Minibinder variants against a leotiomyceta inhibitor I9 domain-containing protein

The binder covers a patch of beta strands and neighboring loops on an inhibitor I9 domain-containing protein from leotiomyceta. One part of this surface is polar and acidic, while another presents a loop of aromatic and branched hydrophobic side chains. All structures and binding effects described here are computed, and none comes from an experiment.

The target sequence, which may be a single domain of the protein, is: MVMFNVTLKPNASPEELEKAKEEAKKTGGTIRHEYKLIKGFTVEYPDDHVHVLQSTSSVNVEQDGPARTQK

The starting design, a helical minibinder of 84 residues, is: GPEEEALFAALEGEEDPDKVLPIIIGLIMAMVRRGASEREQRRAAHRLRRMSSRSTLRMFLRYIAQEDPLLRRVARFILRVVNQ

This is the structural model for those sequences.
């Protein structure tokens, strides 16, 4: 499984975060965590999944994983 | 210090992200209170990076720097080290 952290950019409305969450679910992601203080969520995809989430003008998307990932 | 070591110990066993963020805040606060040197801050940053993913740690540090002016300088320094 591969995880991504998605956070709302400072200039974006809260609705854009909800849209990003729905898009993640539609593309096969599972919401693993919705942060209480931080405007953001963590979403998980299968390991063989091509990365489908990208940062936009409204949200920042970063892959979340261990510091060392190569076998 | 002893306070920081207790916080690192608590962090090591914690997997709930909503509990991890307050521990990191506490760690940075302890360093600010005692005037931790840049060398000590760098050591703490490397230690944090080993215990958390870089993306999650960056997200937490950005939040701390945005929300707390007293912790901002140390949070930004640690973020810079994590980004290296």
């Amino acid at each position: 499984m591969v995880m991504f952290n998605v956070t709302l950019k400072p200039n974006a409305s809260p609705e854009e975060l909800e849209k990003a969450k729905e898009e993640a679910k539609k593309t096969g992601g599972t919401i693993r965590h919705e942060y209480k203080l931080i405007k953001g969520f963590t979403v998980e995809y299968p390991d063989d999944h091509v990365h489908v989430l990208q940062s936009t003008s409204s949200v920042n998307v970063e892959q979340d994983g261990p510091a060392r990932t190569q076998k | 210090g002893p306070e920081e070591e207790a916080l690192f110990a608590a962090l090591e066993g914690e997997e709930d992200p909503d509990k991890v963020l307050p521990i990191i805040i506490g760690l940075i606060m302890a360093m600010v209170r005692r005037g931790a040197s840049e060398r000590e801050q760098r050591r703490a940053a490397h230690r944090l990076r080993r215990m958390s993913s870089r993306s999650t740690l960056r997200m937490f540090l950005r939040y701390i720097a945005q929300e707390d002016p007293l912790l901002r300088r140390v949070a930004r320094f640690i973020l810079r080290v994590v980004n290296q």

Target residues are always labeled as such, and all others belong to the binder, which makes its initial contacts through helix 2, helix 4 and the loop before helix 4. Each mutant is built on the running best, at first the starting design.

The first mutant is L21I/S55H. Leu21 in helix 2 rests against target Ile38, and Ser55 in helix 4 hydrogen-bonds to target Asn5 and Glu62 while touching target Asp64. This mutant is predicted to be a weaker binder than the running best and is dropped. It has no reliable bound model, though a histidine ring may fit poorly where a small hydroxyl sits between polar partners.

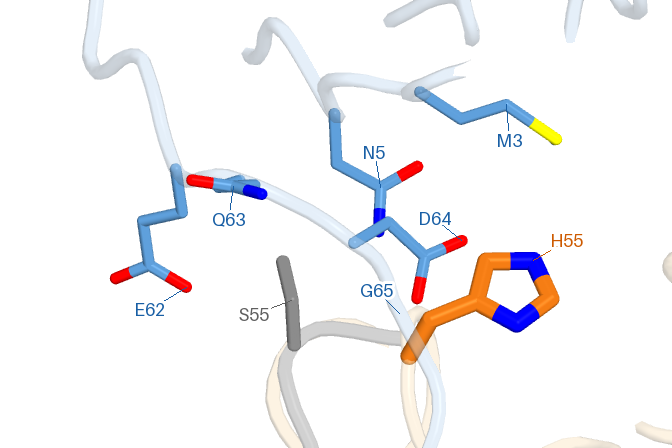
S55H overlaid on the earlier design's pose, with the old side chain gray, the new one orange and target residues, including Asn5, Glu62 and Asp64, blue. Here and below, any dashes link polar atoms that lie close in one sampled model; the text goes by what most predictions agree on, which may be fewer bonds.

F60M/Y63E replaces two aromatics in helix 4: Phe60, which contacts target Tyr35 and Ile38, and Tyr63, which contacts target Leu37 and Ile38. Predicted binding deteriorates, and the pair is discarded. The binder's placement becomes uncertain. Losing both rings and bringing a charge toward the target's hydrophobic loop are plausible costs.

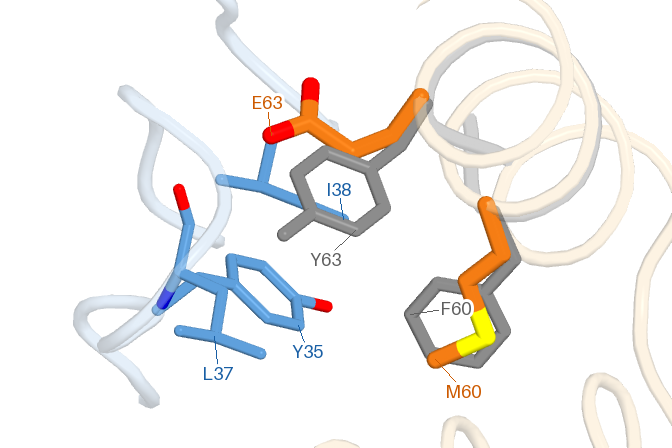
F60M/Y63E overlaid on the earlier pose beside target Tyr35, Leu37 and Ile38.

D18T/Y63V changes the same tyrosine along with Asp18 in helix 2, which hydrogen-bonds to target His33 and lies against target Lys36. Computed binding goes down sharply, so neither replacement is kept. No dependable pose emerges. Threonine lacks the carboxylate and valine has much less reach than tyrosine, so either could be responsible.

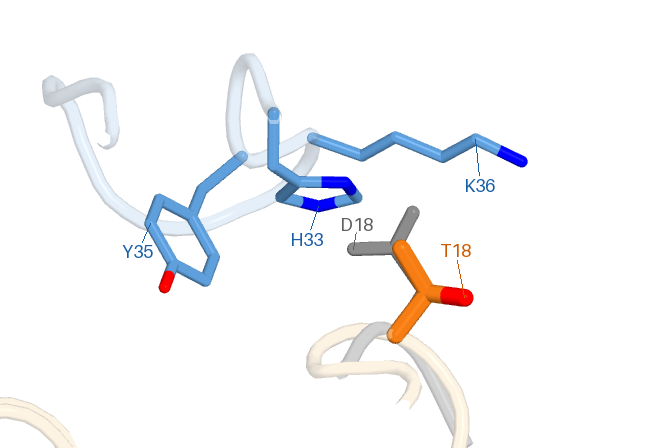
D18T overlaid on the earlier pose beside target His33, Tyr35 and Lys36.

K19G/R49Q alters Lys19 in helix 2 and Arg49 in helix 3, neither in lasting contact with the target. In the predictions, the pair appears to boost binding, and this mutant becomes the running best. The new residues also make no regular contact, and Pro17 in helix 2 loses its packing against target Tyr35. The contacts do not explain the gain.

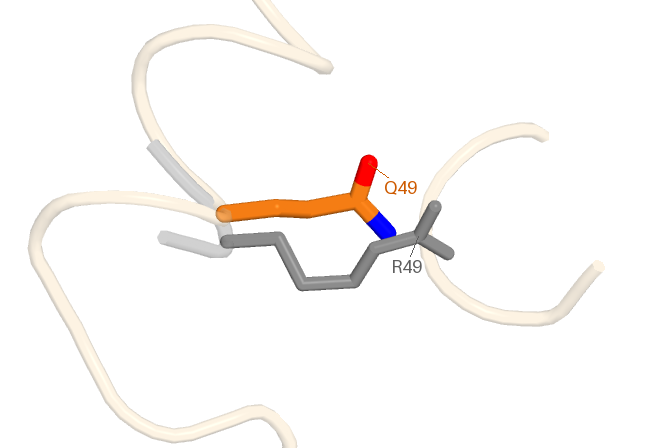
R49Q, with no target residue near enough to draw.

P22L/E40T replaces Pro22 in helix 2 and Glu40 in helix 3, both without a consistent target partner. The pair seems favorable to modeled binding and joins the running best. Leu22 grazes target Leu37, Thr40 stays out of contact, and Pro17 regains target Tyr35. Leucine supplies the backbone amide hydrogen that proline lacks and might steady helix 2, but the two replacements are not tested separately.

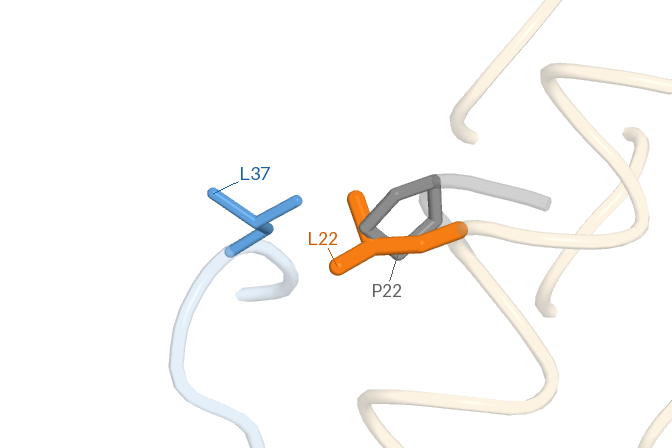
P22L beside target Leu37.

T56Y/Y63L lies in helix 4, where Thr56 hydrogen-bonds to target Asn5 and Asp64, and Tyr63 covers target Leu37 and Ile38. As a variant of the running best, it is a much weaker predicted binder and is set aside. Its contacts cannot be assigned with confidence. Tyr56 may crowd the polar site, and Leu63 may be a poor substitute for a flat ring.

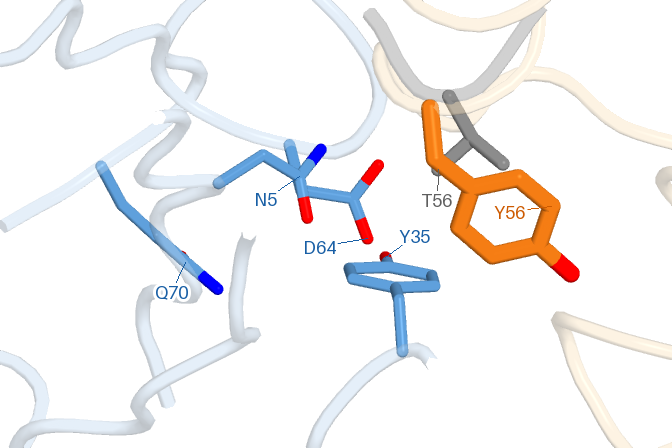
T56Y among target Asn5, Tyr35 and Asp64.

E15I/D18V removes two acids. Glu15 sits in a loop without a regular target partner, while Asp18 now hydrogen-bonds to target His33 and the backbone of target Lys36, and also touches target Tyr35. Modeled binding deteriorates greatly, and the running best stands. There is no trustworthy pose, but a valine side chain cannot form those hydrogen bonds, which is a likely cost.

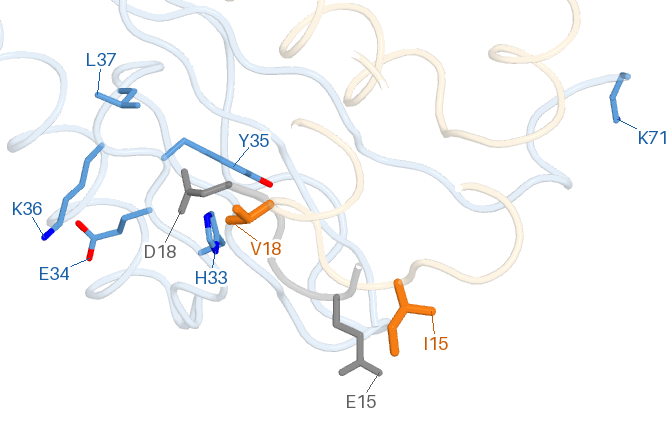
E15I/D18V with target His33, Tyr35 and Lys36.

E15W/S55H pairs that loop position with Ser55, which at this stage bonds to target Asn5 and touches target Asp64. Predicted binding goes far down, and the mutant is dropped. Trp15 finds no stable partner, and His55 lies against target Gln63 and Asp64 without the bond to target Asn5. Both mutants containing His55 lose ground, suggesting that serine suits this site better.

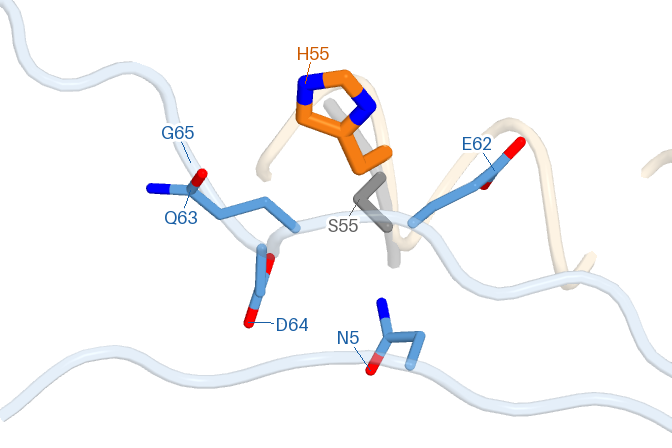
S55H with target Asn5, Glu62, Gln63 and Asp64.

D16H/Y63H changes loop residue Asp16, which just brushes target His33, and Tyr63, which sits on target Leu37 and Ile38. By computation, the pair appears to compromise binding and is not retained. His16 loses contact. His63 keeps target Ile38 and hydrogen-bonds to the backbone of target Leu37, against which Leu22 now packs. The new bond may not repay the loss of a larger, less polar ring.

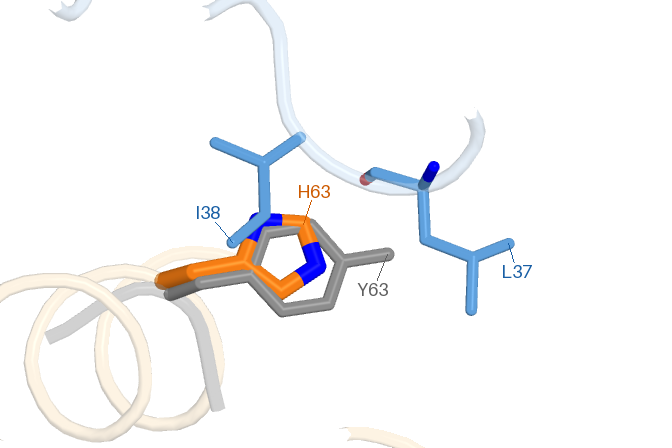
Y63H beside target Leu37 and Ile38.

P2D/F8L replaces Pro2 and Phe8 in helix 1, neither of which engages the target. The pair seems inconsequential for predicted binding, and the running best is unchanged. Asp2 and Leu8 also stay off the interface, which probably accounts for the tolerance.

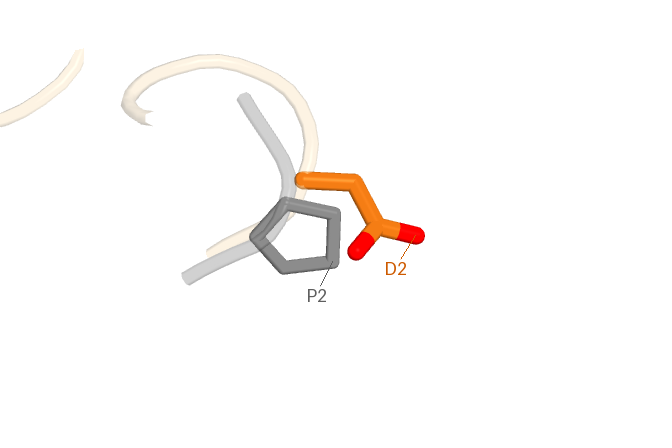
P2D, with no target residue within drawing distance.

L22F/F60L swaps residue types between Leu22, lightly touching target Leu37, and Phe60, seated against target Tyr35 and Ile38. The mutant is expected to be a far weaker binder and is discarded. Phe22 makes no lasting contact, and Leu60 only skims target Ile38. The likely problem is lost hydrophobic packing, which a ring at position 22 does not restore.

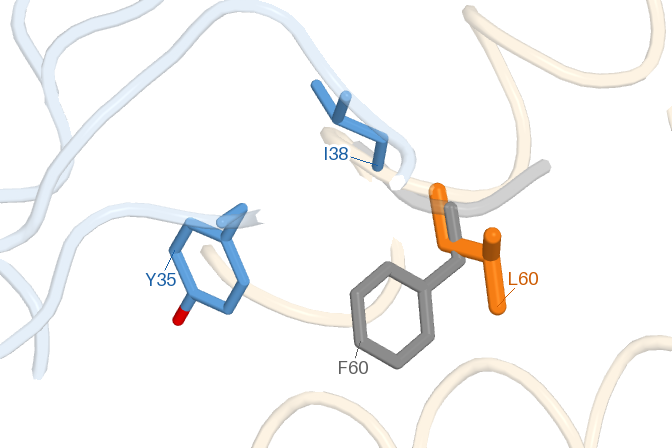
F60L beside target Tyr35 and Ile38.

P17T/M51Y changes Pro17, which leans on target His33 and Tyr35, and Met51 in helix 3, which has no regular target contact. Computed binding deteriorates markedly, so both original residues stay. Thr17 keeps the same partners and Tyr51 gains none, but Phe60 loses target Tyr35. Either replacement might shift the helices, although the contacts alone hardly explain so large a drop.

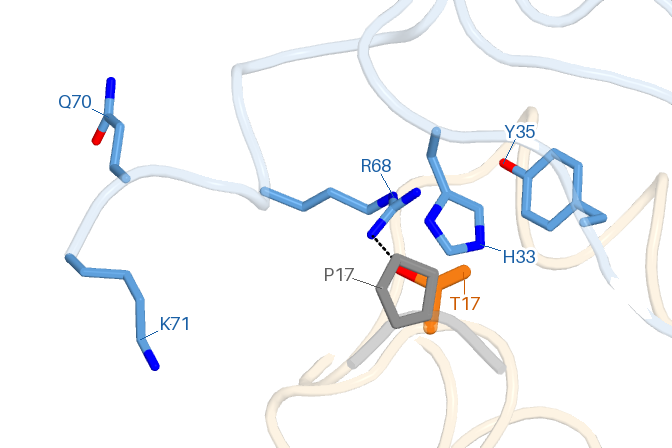
P17T with target residues including His33 and Tyr35.

E15S/R58I replaces the noncontacting Glu15 and, in helix 4, Arg58, which forms a salt bridge with target Glu62. Predicted binding goes down, and the pair is left behind. Ser15 remains unengaged, while Ile58 scarcely reaches target Glu62. Loss of the charge pair is the simplest interpretation.

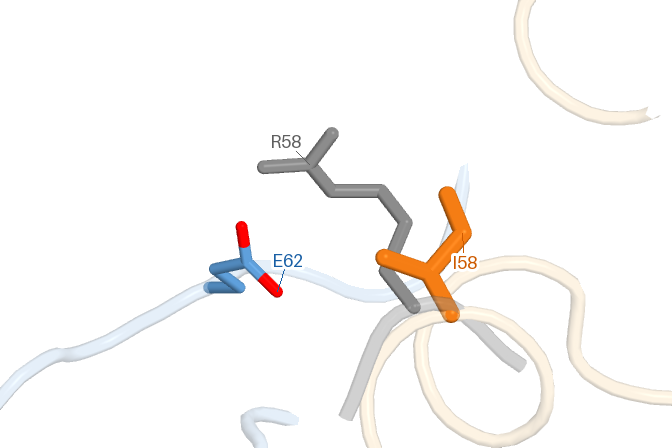
R58I beside target Glu62.

L21I/Y63I changes two residues that both now contact target Leu37 and Ile38. In the calculations, it appears to compromise binding severely and is not kept. Ile21 meets target Tyr35 and Ile38, and Ile63 retains only target Ile38. Target Leu37 instead contacts Leu22 and Asp18, the latter also bonding to its backbone. Isoleucine branches close to the main chain and may fit this loop poorly at either position.

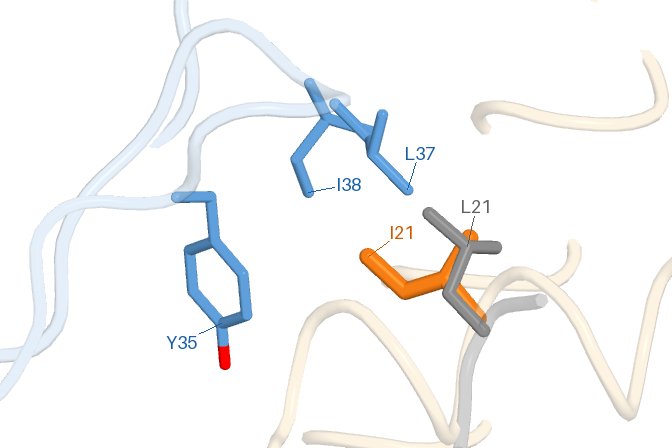
L21I with target Tyr35, Leu37 and Ile38.

G1S/Y63F alters the terminal Gly1, which is off the interface, and removes the hydroxyl from Tyr63, the partner of target Leu37 and Ile38. It seems to make little difference to modeled binding and is not carried forward. Ser1 adds no contact, and Phe63 keeps both partners, suggesting that the ring matters more than its hydroxyl.

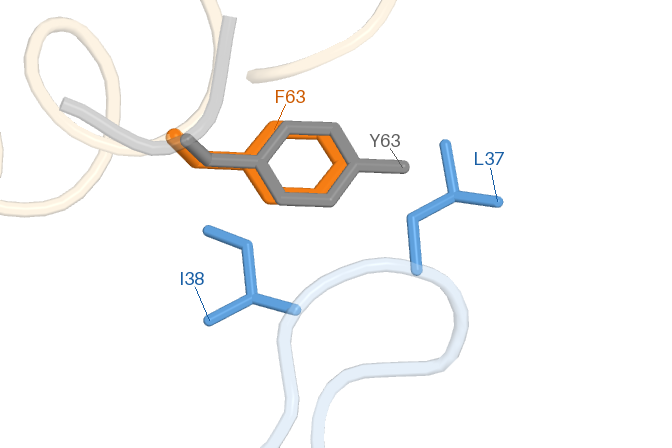
Y63F beside target Leu37 and Ile38.

P17E/D18R changes neighbors in helix 2: Pro17 touches target His33 and Tyr35, and Asp18 bonds to target His33 and the backbone of target Lys36. The mutant is a much weaker binder in the prediction and is rejected. It cannot be placed reliably on the target. Arginine reverses the charge and cannot accept hydrogen bonds as aspartate does, though losing the rigid proline may also matter.

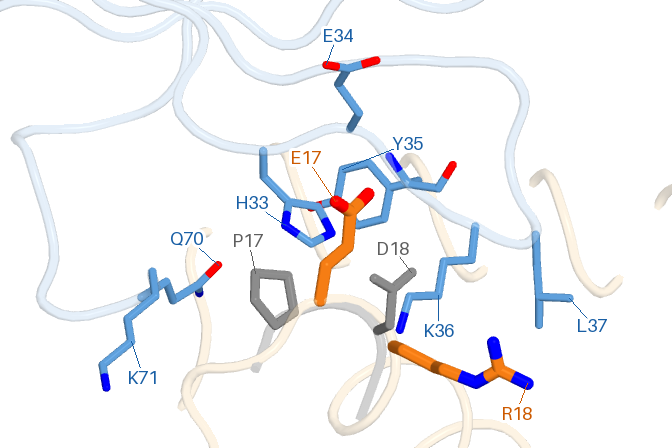
P17E/D18R overlaid on the earlier pose near target His33, Tyr35 and Lys36.

L21V/T56Y shortens Leu21, which contacts target Leu37 and Ile38, and enlarges Thr56, which bonds to target Asn5 and Asp64. Predicted binding deteriorates steeply, leaving the running best in place. Val21 keeps only target Leu37, and Tyr56 trades its hydrogen bonds for packing against target Tyr35. Ser53 loses its bond to target Asp64, Ser55 its bond to target Asn5, and Met59 its contact with target Ile38. New contacts form from Leu22 and Tyr63 to target Leu37 and from Gln66 to target Pro10, but apparently cannot offset this wider disruption.

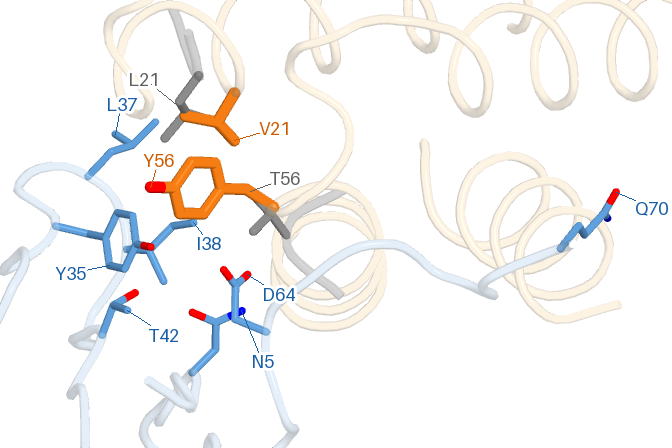
L21V/T56Y with target Asn5, Tyr35, Leu37, Ile38 and Asp64.

H46R/Y63F changes His46 in helix 3, which has no persistent target contact, and Tyr63, still against target Leu37 and Ile38. Computed binding stays about level, and the pair is not adopted. Arg46 finds no partner, while Phe63 again preserves the packing, consistent with a dispensable hydroxyl.

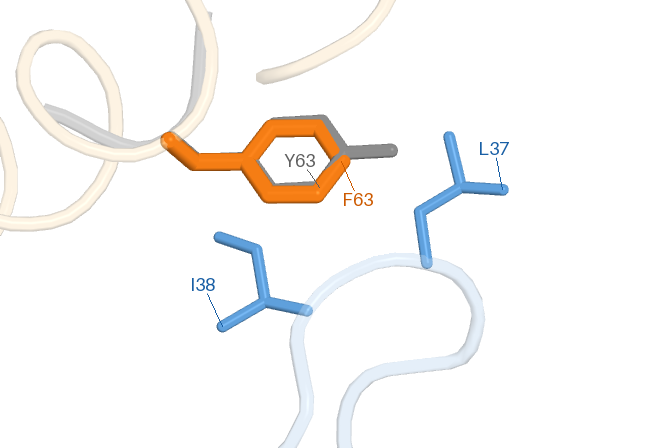
Y63F with target Leu37 and Ile38.

S52Y/Y63F combines the same ring replacement with a change at Ser52, a residue without regular target contact in the loop before helix 4. According to the prediction, it appears to boost binding, and it becomes the running best. Phe63 holds target Leu37 and Ile38, and Tyr52 lightly touches target Ala67 and Arg68. Gln49 now packs against target Arg68 and forms a backbone-to-backbone hydrogen bond with it, while Ser55 loses contact with target Asp64. Since the other Y63F mutants are roughly neutral, the gain may come from this extended edge of the interface, although S52Y is never tested alone.

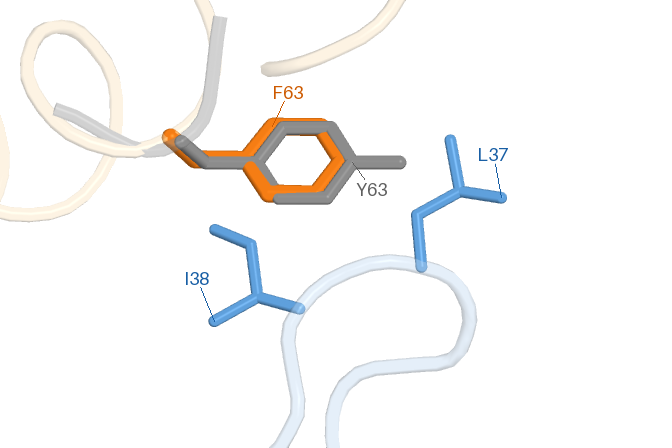
Y63F next to target Leu37 and Ile38.

This mutant is the best design overall. It carries K19G/P22L/E40T/R49Q/S52Y/Y63F, has a confidently modeled interface, and is predicted to bind far better than the starting design.

Its sequence is: GPEEEALFAALEGEEDPDGVLLIIIGLIMAMVRRGASERTQRRAAHRLQRMYSRSTLRMFLRFIAQEDPLLRRVARFILRVVNQ

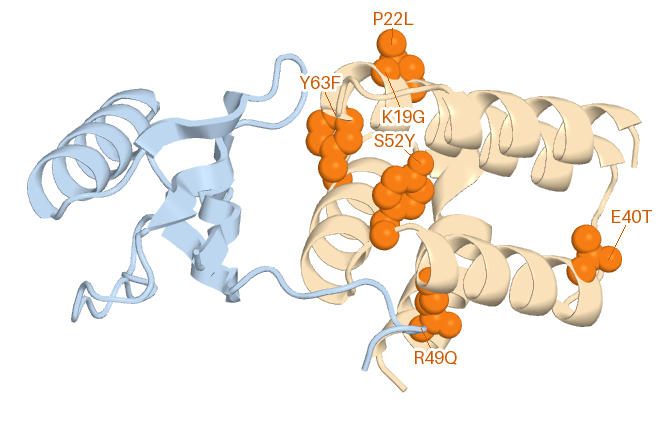
The whole final complex, with the target pale blue, the binder pale orange and side chains that differ from the start as orange spheres.

The predictions favor a binder that surrounds target Tyr35, Leu37 and Ile38 with well-fitting hydrophobic side chains: Leu21, Met59, Phe60 and either phenylalanine or tyrosine at position 63. Beside them, they favor Pro17 and a hydrogen-bonding Asp18 at target His33. The polar patch of target Asn5, Glu62 and Asp64 is met by small hydroxyl residues at positions 53, 55 and 56, and by arginines at 58 and 62 that pair with target Glu62. Gln49 and Tyr52 extend the interface toward target Arg68. These preferences are inferred from paired replacements, and for positions 53, 59 and 62 from modeled contacts alone.

The predictions argue against removing the acid at position 18, placing rings at 55 or 56, giving up the charge at 58, using beta-branched residues at 21, or trading the six-membered rings at 60 and 63 for aliphatic or more polar side chains. They favor keeping the chemistry of this core and varying the positions around its rim.